# Mutating a minibinder against a DUF3849 domain-containing protein

The target is a DUF3849 domain-containing protein from Faecalibacterium sp. An192.

Target sequence: MDFQELVAVTEAEIQTALAAAEEEVALSDLPVYRENFDYARECREVETYRISLQANIACKEAIEQAISQSYDGRRLAEGTAAKVMNQFGAERVLYVLANTIQQKEWDGRFTYPNKEWAKTVSIPPNMDSFGMDRNYAFAVSSHPGLIDLFVTQARKEMERQPRTSVREQLRQAQKETGKKAPATHKKKEPER

Starting binder: MSLREMVVLMKIMHKAEEILEEAKKEAPEEEYESIKSDFYENLDKALKENGIDLEEFLKAYYQ

Every structure and outcome here is a computed prediction rather than a measurement.

## Step 1: R4Y and A60Y

R4Y with A60Y is a probable impairment, and a large one. In binder helix 1, Arg4 lies against target Ala21, Glu22, Val25 and Leu27, forming a salt bridge to Glu22 and a hydrogen bond to the Val25 backbone. Tyrosine keeps the neighbours but loses both polar links. In helix 3, binder Tyr60 hydrogen-bonds to target Gln54, as the alanine backbone does in the parent sequence.

Binder Ser2, Leu3 and Met6 also lose contacts, so the added bulk may unseat the start of helix 1. Neither mutation is kept.

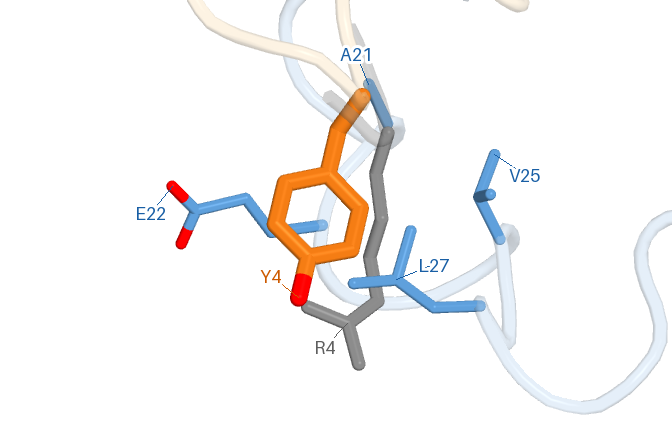
R4Y beside target Ala21, Glu22, Val25 and Leu27, with the old side chain gray, the new one orange and target residues blue. These views use one predicted model apiece and draw its polar contacts as dashes; some don't hold up in repeat predictions, and the text doesn't count them.

## Step 2: L3Y and R4L

For L3Y with R4L, the model expects binding to fall sharply. Binder Leu3 normally nestles among target Leu27, Gln54, Ala55, Ala58 and Phe88, a mostly nonpolar pocket that may be too tight for tyrosine. Leucine also cannot reproduce the polar bonds of binder Arg4. The variant has no reliable placement to test either idea, and it is dropped.

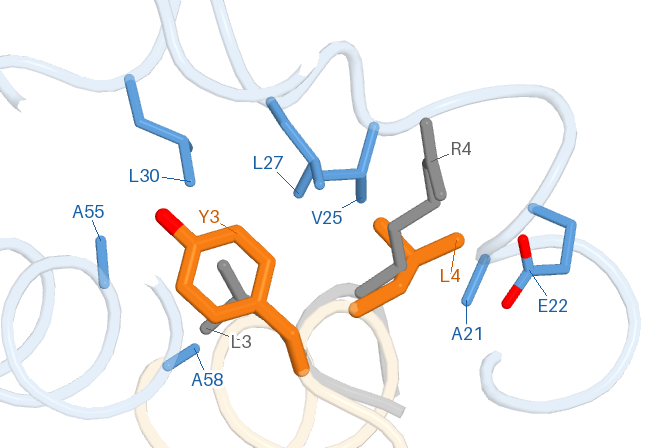
L3Y and R4L laid onto the parent pose, near target Ala21, Glu22, Val25, Leu27, Ala55 and Ala58.

## Step 3: E18D and A46H

Relative to the parent sequence, E18D with A46H makes the predicted interaction far weaker. Binder Glu18 has no stable target contact, while Ala46 in helix 2 sits against target Ile14 and Gln15. Crowding by the histidine ring is plausible, though the model cannot dock the variant with confidence. The starting binder remains the parent sequence.

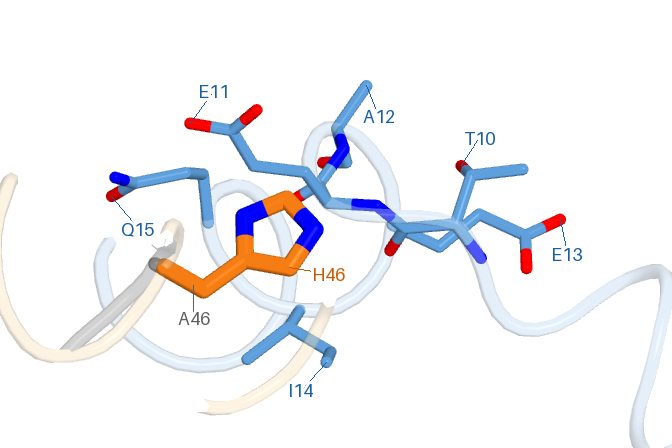
A46H laid onto the parent pose, beside target residues Thr10 through Gln15.

## Step 4: K11R and Q63L

Against the target, K11R with Q63L makes for a better predicted binder. At the binder's C-terminus, Leu63 trades glutamine's hydrogen bond to target Gln54 for packing against target Leu53. In helix 1, binder Lys11 rests on target Ile51, whereas arginine only grazes Val25, Leu30, Glu47 and Ile51.

Burying nonpolar surface between two leucines looks like the likelier benefit, but neither mutation is tested alone. Both enter the parent sequence.

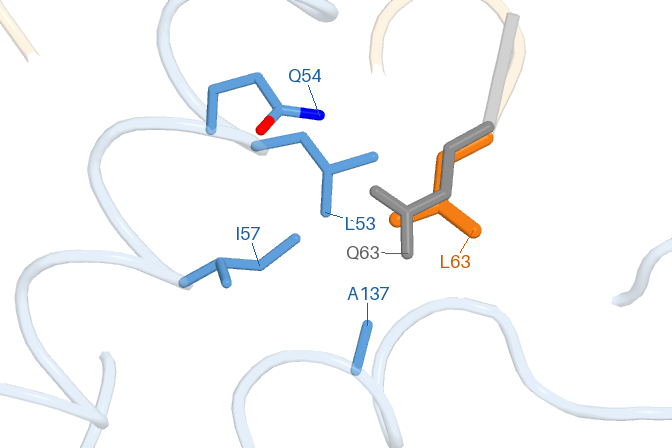
Q63L with target Leu53, Gln54, Ile57 and Ala137.

## Step 5: R4P and E49K

With R4P and E49K, predicted binding improves. Binder Glu49 in helix 2 puts a negative charge near target Glu11. Lysine turns that repulsion into a salt bridge and still touches target Gln15. Binder Pro4 gives up arginine's polar bonds but keeps the same four neighbours, and proline is often comfortable in a helix's first turn.

Elsewhere, binder Lys15 and Ile19 pick up target Glu5, while binder Val8 and Asn42 each lose a contact. The charge reversal offers the simplest explanation, though proline may contribute. Both mutations are carried forward.

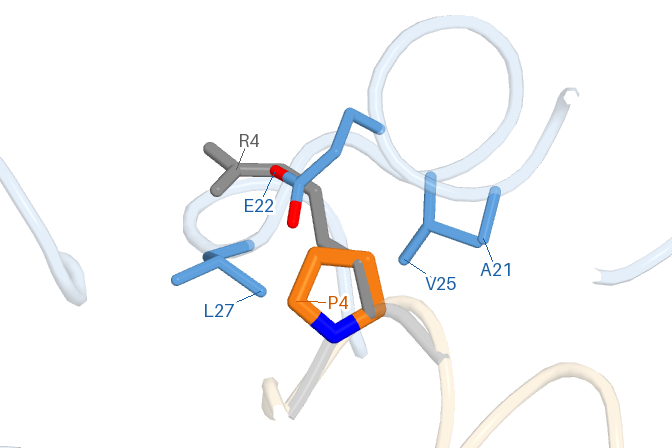
R4P with target Ala21, Glu22, Val25 and Leu27.

## Step 6: S2K and P4N

Bottom line on S2K with P4N: predicted binding is essentially unaffected. Binder Ser2, just before helix 1, hydrogen-bonds to target Glu22, which lysine merely brushes despite its opposite charge. Binder Asn4 covers the same patch as proline, suggesting that either compact residue fits. The parent sequence stays.

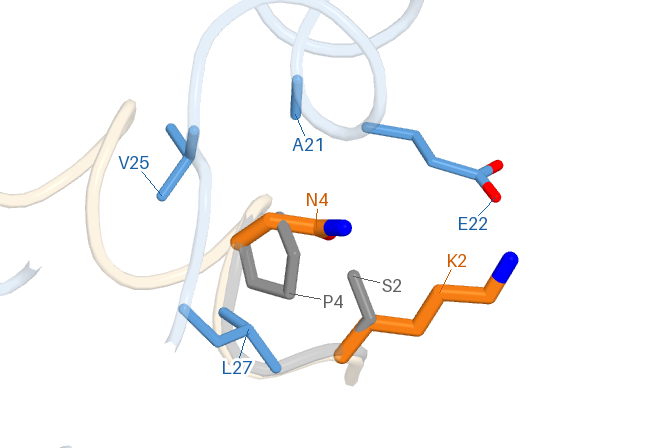
S2K and P4N with target Ala21, Glu22, Val25 and Leu27.

## Step 7: A23L and E26Q

A23L with E26Q is a probable wash. Late in binder helix 1, Leu23 meets target Phe3 just as alanine does, and Gln26 exchanges a faint contact with target Met1 for packing on Phe3. Binder Ala27 loses that same ring, so coverage may simply be redistributed. Neither mutation is retained.

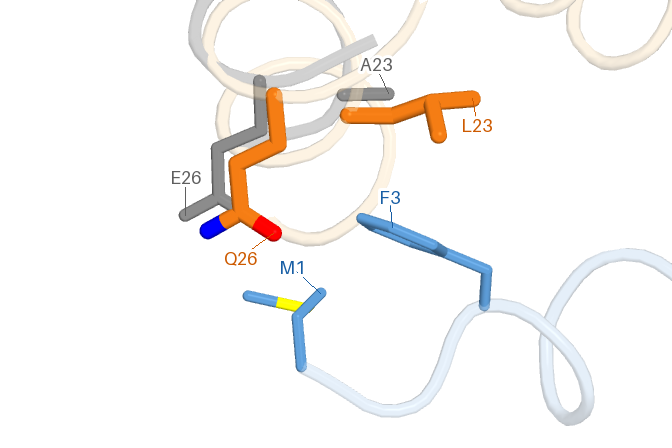
A23L and E26Q with target Met1 and Phe3.

## Step 8: L20V and A46T

For L20V with A46T, the model expects binding to hold. Shortening binder Leu20 in helix 1 removes its contact with target Leu6. Binder Thr46 still fits against target Ile14 and Gln15, but without the backbone hydrogen bond to Gln15. Binder Lys49 loses packing, while Lys45 gains a salt bridge to target Glu11 that may offset the losses. The parent sequence is unchanged.

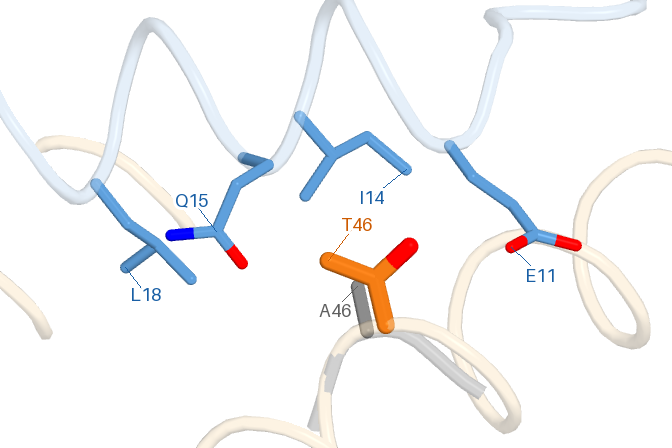
A46T with target Glu11, Ile14, Gln15 and Leu18.

## Step 9: L9K and I19D

Compared with the parent sequence, L9K with I19D makes the modelled interaction much weaker. In binder helix 1, Leu9 covers target Leu18, and Ile19 covers target Phe3, Glu5 and Leu6. No dependable pose emerges for the variant. Burying charges on these greasy patches is probably costly, and aspartate could also repel Glu5. The pair is discarded.

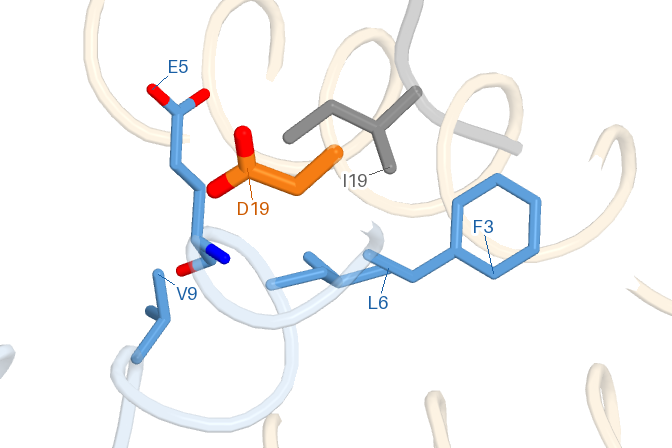
I19D laid onto the parent pose, near target Phe3, Glu5, Leu6 and Val9.

## Step 10: N42H and Y61R

N42H with Y61R makes for a far worse predicted binder. Binder Asn42 in helix 2 touches target Thr10, and Tyr61 in helix 3 holds target Arg50 through packing and hydrogen bonds. Replacing that tyrosine with arginine could bring two positive charges together. The variant's placement is uncertain, however, and histidine may share the blame. Both are dropped.

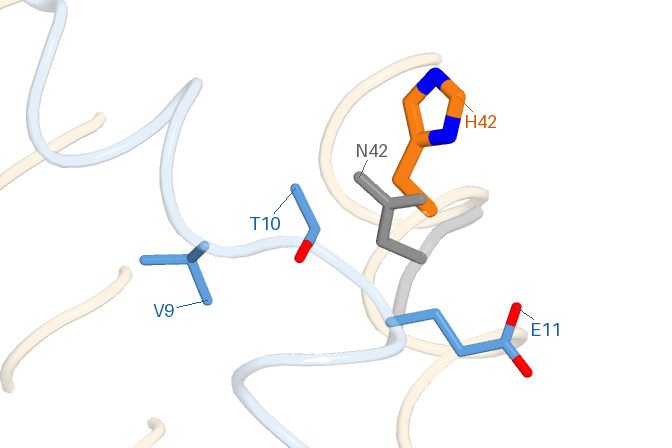
N42H laid onto the parent pose, near target Val9, Thr10 and Glu11.

## Step 11: V8F and K45R

With V8F and K45R, predicted binding weakens greatly. Binder Val8 in helix 1 sits on target Ala17 and Ala21, and phenylalanine reaches further, to Glu24 and Val25. Yet binder Val7, Ile19 and Phe39 each lose a contact, and Arg45 in helix 2 only skims target Glu11, where lysine packs against it. The ring may be propping the helices apart. Neither mutation is kept.

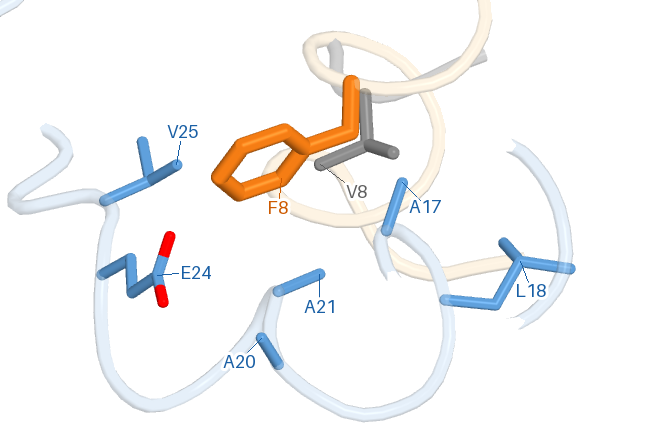
V8F with target Ala17, Leu18, Ala20, Ala21, Glu24 and Val25.

## Step 12: H14F and A16S

Bottom line on H14F with A16S: little change in expected binding. In binder helix 1, Phe14 keeps histidine's contact with target Glu47 and adds Val46. Binder Ser16 grazes target Val7 and Val9 instead of Leu6. Salt bridges from binder Lys15 and Glu17 disappear, perhaps cancelling the extra packing. The parent sequence stands.

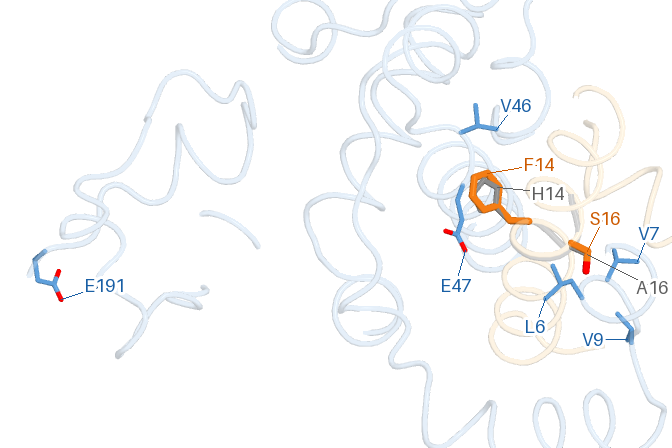
H14F and A16S with target Leu6, Val7, Val9, Val46 and Glu47.

## Step 13: K15N and I35F

K15N with I35F probably leaves predicted binding about level. Binder Asn15 loses lysine's salt bridge to target Glu5, and Phe35 in helix 2 keeps target Phe3 but releases Leu6. New binder contacts with target Ile14 and Leu18 may compensate. The pair is not carried forward.

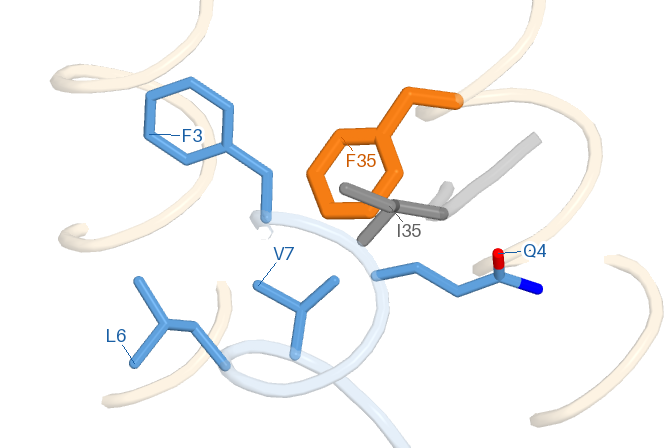
I35F with target Phe3, Gln4, Leu6 and Val7.

## Step 14: P4N and K49E

For P4N with K49E, the model expects binding to fall. Binder Asn4 retains proline's packing and adds hydrogen bonds to the backbone of target Ala21 and Val25. Binder Glu49 keeps target Gln15 but loses the salt bridge to Glu11. Since P4N is tolerated in step 6, the charge reversal is the likelier cause. Both are rejected.

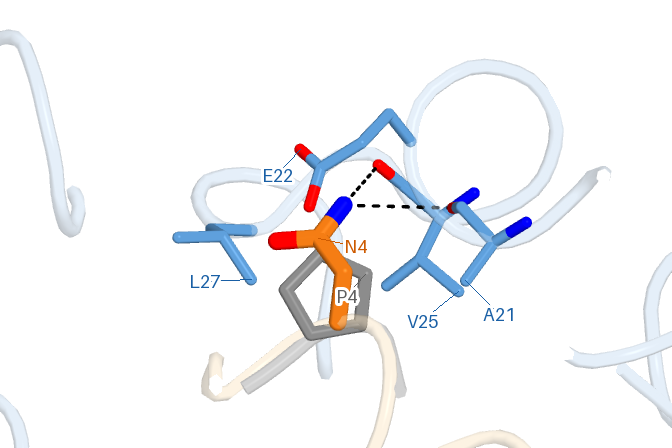
P4N with target Ala21, Glu22, Val25 and Leu27.

## Step 15: E17W and F39A

Relative to the parent sequence, E17W with F39A makes the predicted interaction neither stronger nor weaker. Binder Trp17 in helix 1 loses the salt bridge to target Arg50 and finds no steady partner. In helix 2, binder Phe39 lies on target Leu6 and Val9, whereas alanine hardly reaches Ala8 and Val9. Binder Val8, Ile12 and Ala16 gain contacts as others lose them, so the contacts do not fully explain this tolerance. The parent sequence stays.

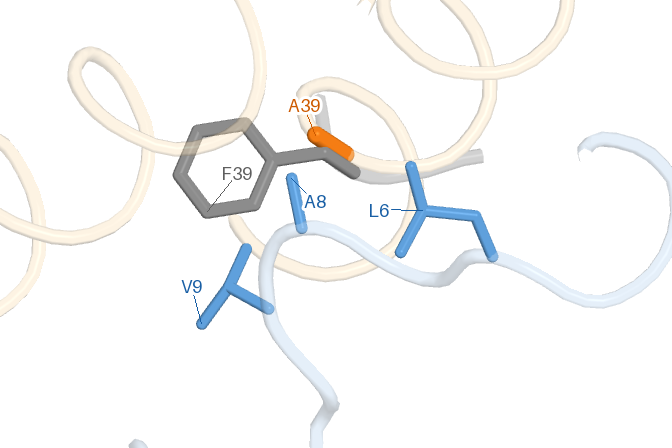
F39A with target Leu6, Ala8 and Val9.

## The resulting design: R4P, K11R, E49K and Q63L

The best design comes from step 5. It has a confidently modelled interface and is predicted to bind better than the starting binder.

Final sequence: MSLPEMVVLMRIMHKAEEILEEAKKEAPEEEYESIKSDFYENLDKALKKNGIDLEEFLKAYYL

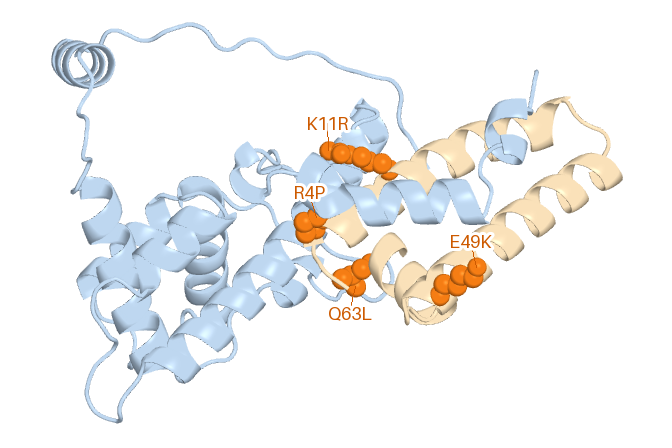
The final complex, with the target pale blue, the binder pale orange and the mutated side chains as orange spheres.

## What this target wants

The predictions favor a nonpolar face on binder helix 1: Leu3 in the pocket by target Leu27 and Phe88, Val7 and Met10 on target Ile51, Leu9 on target Leu18, and Ile19 by target Phe3 and Leu6. They also favor compact side chains at binder positions 4 (proline or asparagine), 8 (valine) and 46 (alanine or threonine).

Around that core, the preferred design pairs binder Lys49 with target Glu11, binder Tyr61 with target Arg50, and binder Leu63 with target Leu53. The salt bridges from binder Lys15 and Glu17 appear dispensable.

The predictions argue against rings as bulky as histidine or tyrosine at binder positions 3, 4, 8 and 46, charges at 9 and 19, an acid at 49, and arginine at 61. Because the mutations all come in pairs, each of these single-position preferences remains an inference.